The target is a bacterial NifU-like protein.

Target sequence: MQDLTDLYQSVILDHNRRPRNRGKLPTANRVAHGENPSCGDQCTVYLRLDGDRIGDISFDGSGCAISQASASLMTLNLKGKTAPEAEAIYADVHHLVTTGKVDENNLSDLAALAGVHQFPARIKCATLGWHAALNALKGDPITATTETHKD

Starting minibinder sequence: GFTMKELKDAIEIASYTYAMRNGPPPEFEAEEVEDGIILRFKDKRVYELFRAELEYQLRLMRQ

Here is the predicted structure of the unmutated complex.
């Protein structure tokens, strides 16, 4: 029990200190930008679709430790996926961060985000990069913000 | 020492871990000062548990 919490803590720290796939992606053919007006977090996702699969993906931006770690985890989990697969993975992440319930159906490193549900203001931080990635997959040109105003 | 960003990240991650172990997030007020952050607790048990989490997090960040 405490070993699992220690593991989740180390995953968050690792991805915050050594983010994977951070920076511009020169080969990107899709880009989207998201902002969380409540806390000022921002994230730009760059991806290259090779046919119907994400051939490569990166992020850049600024924000709290949770948003940066979540974006880093997102790039690892979405590489190689189709848009429907990415949407399914995000549905599981959304459930995880809103309920805290870990479904052991292949949310291994993403399970580290389970504690977000205890911090309602952090849910938008944790999902920001995921929303930007899904917007990029839709083929929309650079999206100025998530819609929104809200909270 | 730690930079201001490192302290803020450590406090965020320790708060996250505290909530996972103990249920509700830790309650404290934070004040940034020139060379650090002052945390003020109303509840001694929250202070003791959170201090342990924060010390552990800071140790991990030194590795």
């Amino acid at each position: 029990m405490q070993d699992l919490t220690d593991l989740y803590q180390s995953v968050i720290l690792d991805h915050n200190r050594r983010p994977r796939n951070r920076g511009k992606l020169p080969t990107a053919n899709r880009v989207a930008h998201g902002e969380n007006p409540s806390c000022g977090d921002q994230c730009t996702v760059y991806l290259r679709l090779d046919g119907d699969r994400i051939g490569d993906i990166s992020f850049d931006g600024s924000g709290c430790a949770i948003s940066q770690a979540s974006a880093s985890l997102m790039t690892l989990n979405l590489k190689g996926k189709t848009a429907p697969e990415a949407e399914a993975i995000y549905a599981d992440v959304h459930h995880l961060v809103t309920t805290g319930k870990v479904d052991e159906n292949n949310l291994s490193d993403l399970a580290a985000l389970a504690g977000v549900h205890q911090f309602p203001a952090r849910i938008k931080c944790a999902t920001l990069g995921w929303h930007a990635a899904l917007n990029a997959l839709k083929g929309d040109p650079i999206t100025a913000t998530t819609e929104t105003h809200k909270d | 020492g730690f930079t201001m960003k490192e302290l803020k990240d450590a406090i965020e991650i320790a708060s996250y871990t505290y909530a996972m172990r103990n249920g509700p997030p830790p309650e404290f007020e934070a004040e940034e000062v020139e060379d650090g952050i002052i945390l003020r607790f109303k509840d001694k048990r929250v202070y003791e548990l959170f201090r342990a989490e924060l010390e552990y997090q800071l140790r991990l960040m030194r590795q």

All structures and binding outcomes here are computed predictions, with no laboratory measurements behind them.

Does changing the starting binder by Tyr16Phe and Gly23Leu leave predicted binding intact? No, the pair impairs it. Tyr16, on the binder's first helix, rests against target Ile66, Gly115, Val116 and Phe119 and hydrogen-bonds to the target backbone at Ala112 and Gly115. Binder Gly23, in a loop, only grazes target Gln118. The variant cannot be placed reliably on the target. Losing the tyrosine hydroxyl is a plausible cause, though leucine could also strain the loop. The starting design remains the incumbent, the best so far and the basis for the next round.

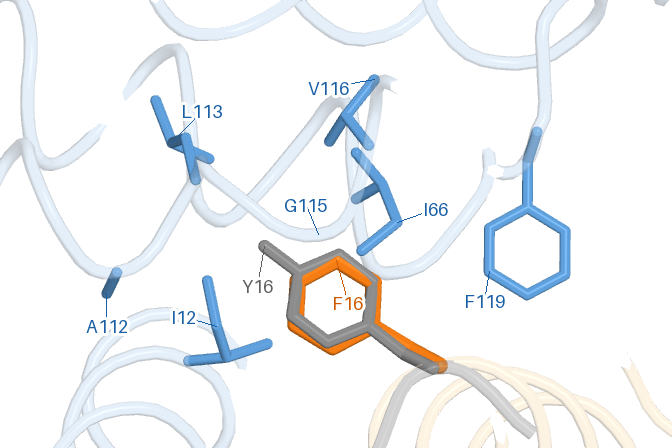
Tyr16Phe, with the old side chain in gray, the new one in orange, and target residues including Ile66, Ala112, Gly115 and Phe119 in blue. These views use one predicted model apiece and draw its polar contacts as dashes; only those that persist from model to model count as bonds in the text.

Is predicted binding impaired by Val33Lys? No, it is preserved. Position 33 lies on the binder's first strand, where neither valine nor lysine keeps contact with the target, which probably explains why the added charge matters little. The change is not kept.

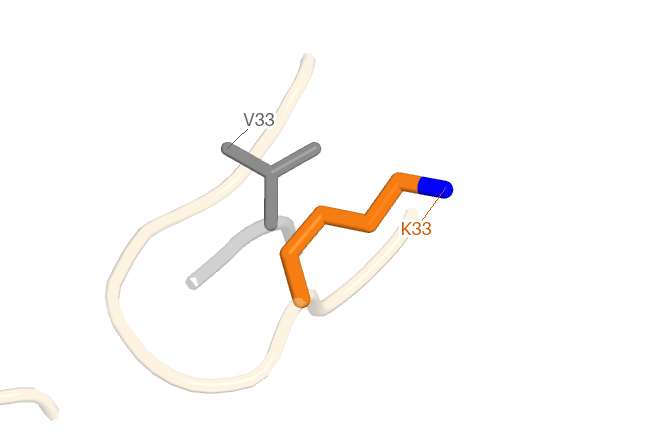
Val33Lys, with no target residue near enough to draw.

Is the version with Ile13Phe and Tyr16Ala predicted to bind better than the incumbent? No, it comes out as the poorer binder. Ile13, on the binder's first helix, fits against a nonpolar patch of target Ile12, Leu13 and Ala65. Phenylalanine may crowd that patch, while alanine at binder position 16 gives up both ring and hydroxyl. No dependable bound arrangement emerges, and both changes are dropped.

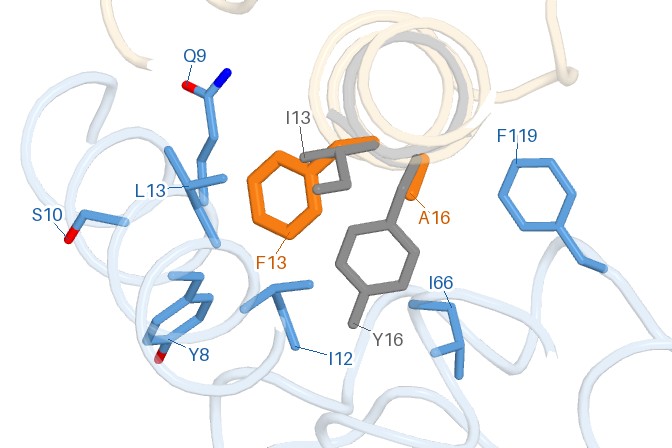
Tyr16Ala and Ile13Phe, overlaid on the earlier design's pose near target Ile12, Leu13, Ile66 and Phe119.

Which better describes the variant with Tyr16Leu and Arg21Gly: a stronger predicted binder than the incumbent, or a weaker one? A weaker one. Binder Arg21 lies against target Thr5 and forms a salt bridge with target Asp6. Glycine cannot supply that charge and may loosen the first helix, while leucine cannot make Tyr16's side-chain hydrogen bonds. Either loss could explain why the variant's position on the target is uncertain. The incumbent stays.

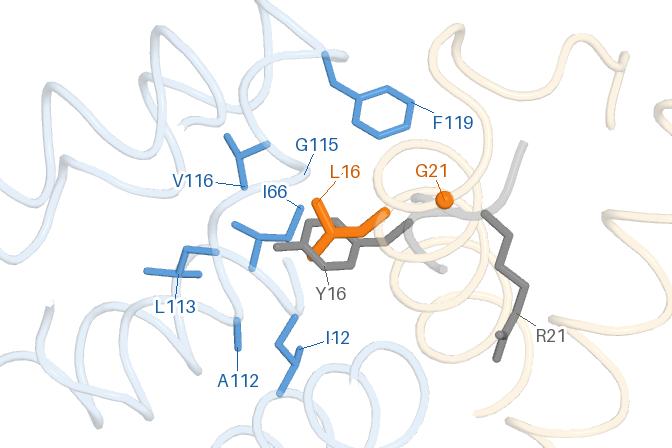
The Tyr16Leu and Arg21Gly variant, with target Ile66, Ala112, Gly115 and Phe119 among the residues shown.

What does Glu12Arg do to the modelled strength of the complex? It weakens it. Glu12, on the binder's first helix, sits against target Cys64 and Ala65, hydrogen-bonds to the target backbone at Ala65 and Ile66, and forms a salt bridge with target Arg122. Backbone NH groups beside a positive charge make a natural home for a carboxylate. Arginine is longer and oppositely charged, probably the reason this variant finds no convincing fit. Glu12 is retained.

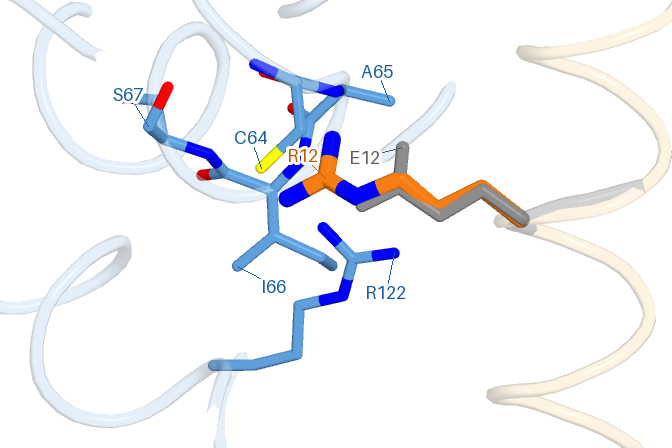
Glu12Arg, superimposed on the earlier design's pose beside target Cys64, Ala65, Ile66 and Arg122.

Does Gln57Ile leave predicted binding intact? Yes, and it improves it greatly. On the binder's second helix, Gln57 hydrogen-bonds to target Gln9. Isoleucine packs against that residue instead, and binder Thr17 gains a hydrogen bond to it. One reading is that target Gln9 now has both nonpolar cover and a better-placed polar partner, so giving up a hydrogen bond can pay. This variant becomes the incumbent.

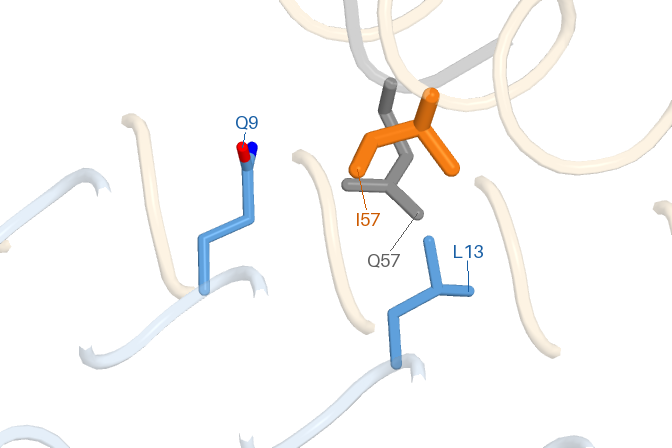
Gln57Ile beside target Gln9 and Leu13.

Is predicted binding impaired by Ile57Met? No, it holds at about the same level. Methionine keeps the contact with target Gln9 and also reaches target Leu13. The extra packing may be offset by the cost of ordering a more flexible side chain. The incumbent keeps Ile57.

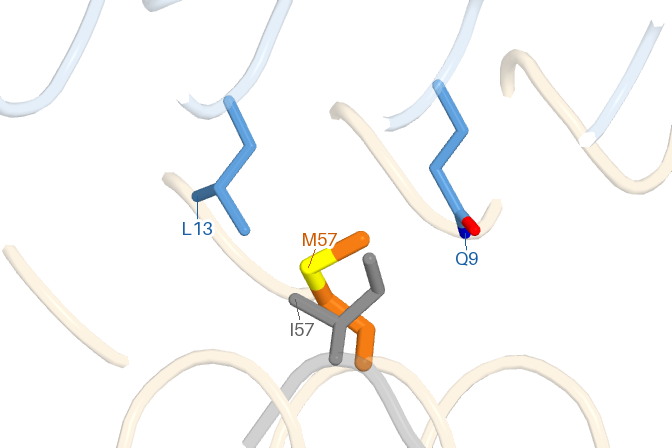
Ile57Met beside target Gln9 and Leu13.

Is the version with Tyr16Phe and Met61Gln expected to bind better than the incumbent? No, it is the poorer predicted binder. In the incumbent, Tyr16 hydrogen-bonds to the target backbone at Ala112, Leu113 and Gly115. Phenylalanine still meets target Ile66, Val116 and Phe119 and adds Arg122, but loses those bonds and the packing with Leu113 and Gly115. On the binder's second helix, the backbone of Met61 bonds to target Arg17, whereas Gln61 only brushes target Leu13 and Arg17. The hydroxyl again looks useful, although this round cannot separate the two losses. Neither change is kept.

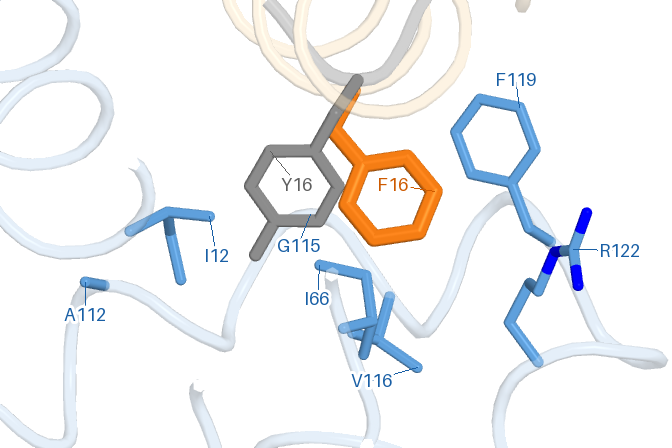
Tyr16Phe among target Ile66, Ala112, Gly115, Val116, Phe119 and Arg122.

Is the variant with Ile13Lys, Tyr16Leu and Ala19Gly a stronger or a weaker predicted binder than the incumbent? A much weaker one. All three changes fall on the binder's first helix, and the resulting complex is too uncertain to read contacts from. Lysine would bring charge to the nonpolar patch around target Ile12 and Leu13, and leucine lacks tyrosine's ring and hydroxyl. Glycine removes the methyl group of Ala19, which sits against target Gln118 and Phe119. Any of these could contribute, and all are discarded.

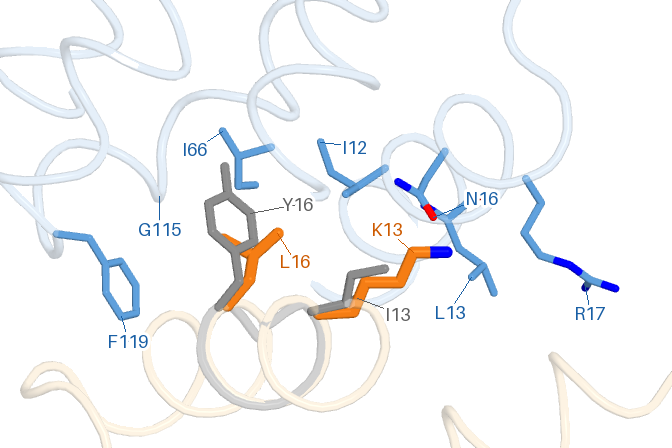
Tyr16Leu and Ile13Lys, overlaid on the earlier design's pose near target Ile12, Leu13, Ile66 and Phe119.

What do Glu12Arg and Glu53Lys together do to the computed strength of the complex? They weaken it severely. Binder Glu53, on the second helix, has only glancing contact with target Gln9, whereas Glu12 is held by target Arg122 and the backbone of Ala65 and Ile66. The variant has no reliable placement. Since Glu12Arg is harmful alone in the starting design, it is the likelier culprit, though Glu53Lys may add to the damage. The incumbent stands.

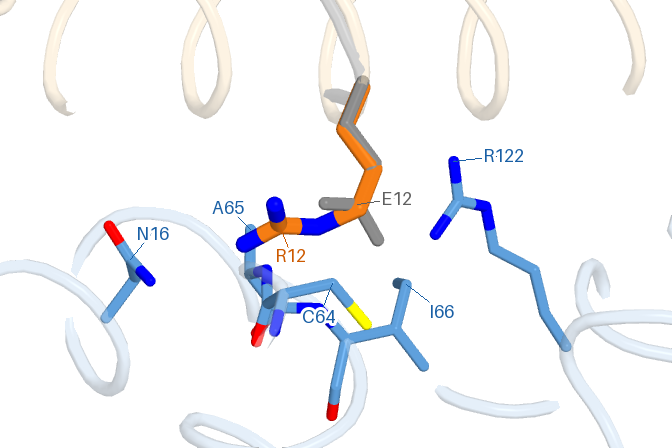
Glu12Arg, superimposed on the earlier design's pose with target Asn16, Cys64, Ala65, Ile66 and Arg122.

Do Val33Lys and Leu39Ile leave predicted binding intact? Yes, and they improve it. These positions lie on the binder's first and second strands, and neither has lasting contact with the target before or after, so the contacts do not explain the gain. Val33Lys alone makes little difference in the starting design, which hints at Leu39Ile or the combination, perhaps acting through the binder's own fold. Both changes pass into the new incumbent.

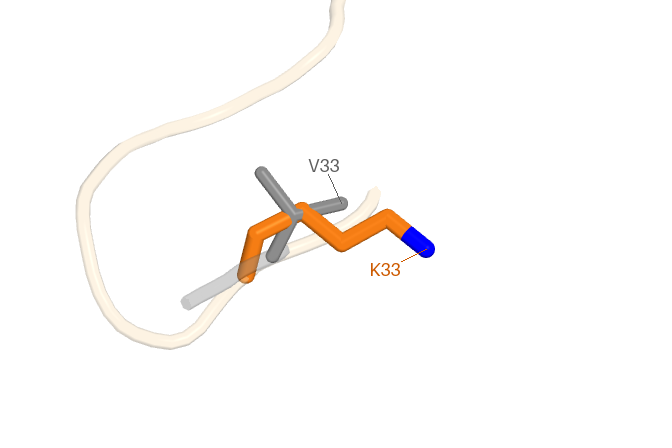
Val33Lys, with no target residue within drawing range.

Is predicted binding impaired by Ile57Thr with Leu60Phe? No, it is essentially unchanged. On the binder's second helix, Phe60 keeps leucine's packing with target Leu13 and its backbone hydrogen bond to target Arg17, and adds packing against Asp14 and Arg17. The smaller Thr57 only skims target Gln9 and Leu13. Elsewhere, binder Arg21 replaces Thr17 in hydrogen-bonding to target Gln9, binder Tyr56 reaches target Leu13, and binder Met61 loses its bond to target Arg17. Gains and losses appear to cancel, and the incumbent stays.

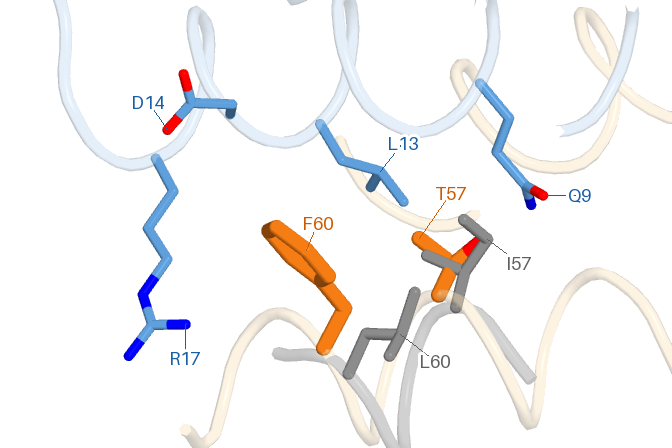
Leu60Phe and Ile57Thr beside target Gln9, Leu13, Asp14 and Arg17.

Is the version with Pro24Arg, Tyr56Asn and Ile57Met predicted to bind better than the incumbent? Yes, it comes out ahead. Binder loop position 24 hardly reaches target Gln118 as either proline or arginine. On the second helix, Asn56 largely gives up tyrosine's contact with target Gln9, while Met57 spans target Gln9 and Leu13. Binder Tyr16 also gains packing against target Leu113. A smaller neighbour might help methionine settle, but Ile57Met alone brought no gain earlier, and no single change can take the credit. All three are carried forward.

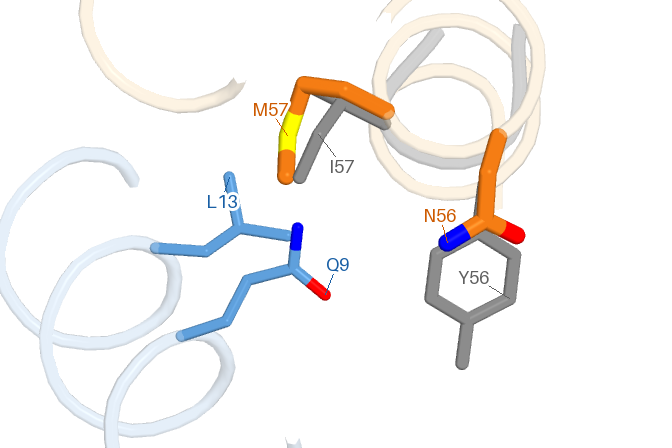
Ile57Met and Tyr56Asn beside target Gln9 and Leu13.

Which better describes the variant with Thr17Leu, Ala19Gly and Pro25Arg: stronger or weaker than the incumbent in predicted binding? Far weaker. On the binder's first helix, Leu17 still touches target Gln9 but cannot hydrogen-bond to it as threonine does. Gly19 loses alanine's backbone bond to target Gln118 and its packing with Gln118 and Phe119. In the loop, Arg25 keeps target Phe119 but lets go of Gln118. Other contacts shift both ways: binder Asn56 gains a hydrogen bond to target Gln9, for example, while binder Lys5 loses one to the backbone of target Gly63. The damage seems spread across the interface, and the changes are dropped.

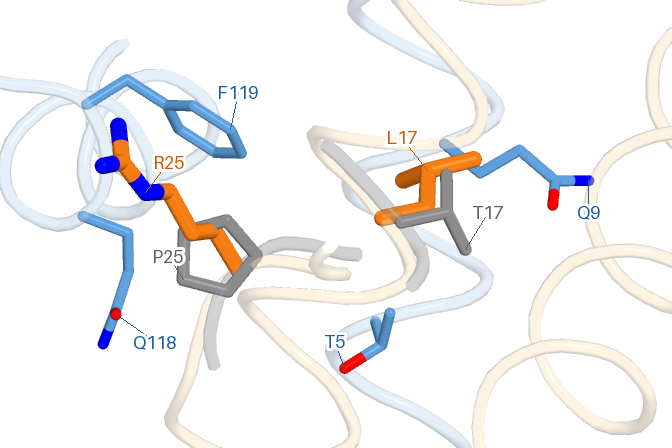
Thr17Leu and Pro25Arg with target Thr5, Gln9, Gln118 and Phe119.

What do Ala19Thr and Met20Asp do to the predicted strength of the complex? They weaken it sharply. On the binder's first helix, Ala19 tucks against target Gln118 and Phe119, and Met20 lies along target Thr5 and Tyr8. The variant yields no trustworthy complex. Threonine may be too bulky for alanine's place, aspartate puts charge where a nonpolar chain packs, and both suit a helix less well. Neither is adopted.

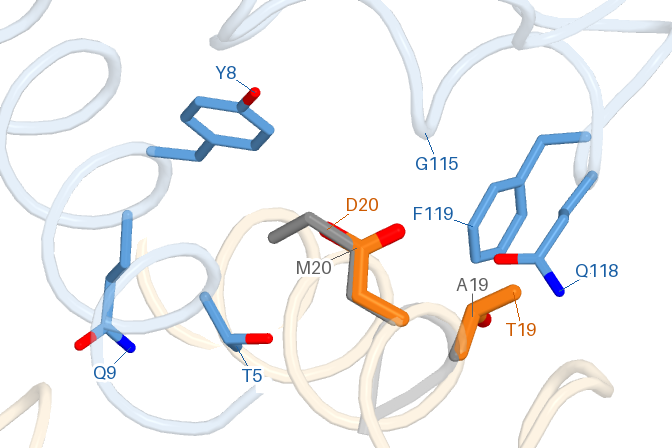
Met20Asp and Ala19Thr, overlaid on the earlier design's pose near target Thr5, Tyr8, Gln118 and Phe119.

Does Pro25Leu leave predicted binding intact? No, it impairs it. Proline in this binder loop contacts target Gln118 and Phe119, while leucine keeps only Phe119. The hydrogen bond from binder Lys5 to the backbone of target Gly63 also disappears. Proline's rigid ring may shape the loop and help seat the whole binder, which would fit the same losses in the variant containing Arg25. Pro25 stays.

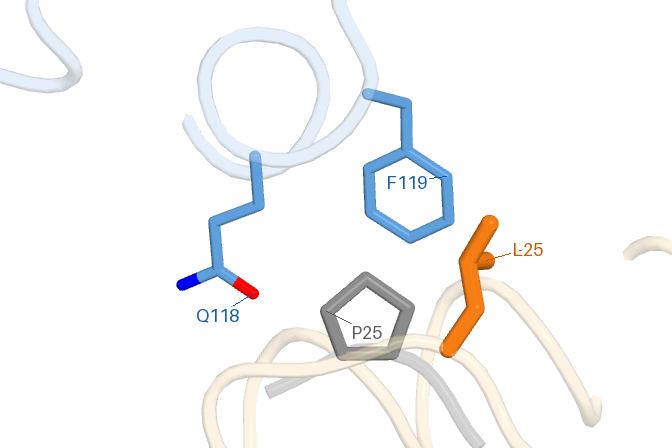
Pro25Leu beside target Gln118 and Phe119.

The best design overall is the incumbent from round thirteen, which differs from the start by Pro24Arg, Val33Lys, Leu39Ile, Tyr56Asn and Gln57Met. It is predicted to bind far better than the starting design, and its interface is modelled with confidence.

Final sequence: GFTMKELKDAIEIASYTYAMRNGRPPEFEAEEKEDGIIIRFKDKRVYELFRAELENMLRLMRQ

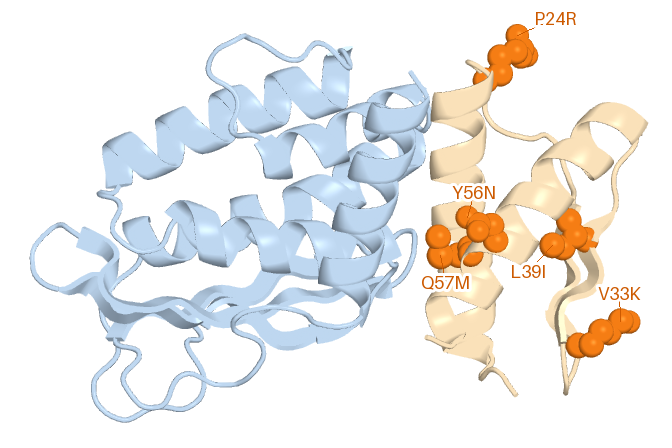
The whole final complex, with the target in pale blue, the binder in pale orange and the side chains that differ from the start as orange spheres.

Against this target, the predictions favor a binder anchored by its first helix. Binder position 12 calls for an acidic side chain, here glutamate, to meet target Arg122 and the backbone of Ala65 and Ile66. Position 16 is best served by tyrosine, whose ring packs against target Ile66 and Val116 while its hydroxyl bonds to the nearby backbone. Every variant replacing it fares worse, although each also carries other changes. With the same caveat, the predictions favor nonpolar Ile13 and Met20, hydrogen-bonding Thr17, small Ala19, and positive Arg21 facing target Asp6.

Beyond that helix, they favor proline at binder position 25, against target Gln118 and Phe119, and a nonpolar isoleucine or methionine at position 57, against target Gln9. Replacing glutamine there with isoleucine gives the clearest gain from a single change. Binder Leu60 and Met61 complete the interface at target Leu13 and Arg17. The predictions argue most directly against reversing the charge at binder position 12 or replacing Pro25. More tentatively, they discourage removing the Tyr16 hydroxyl, placing charge at positions 13 or 20, and introducing glycine into the first helix.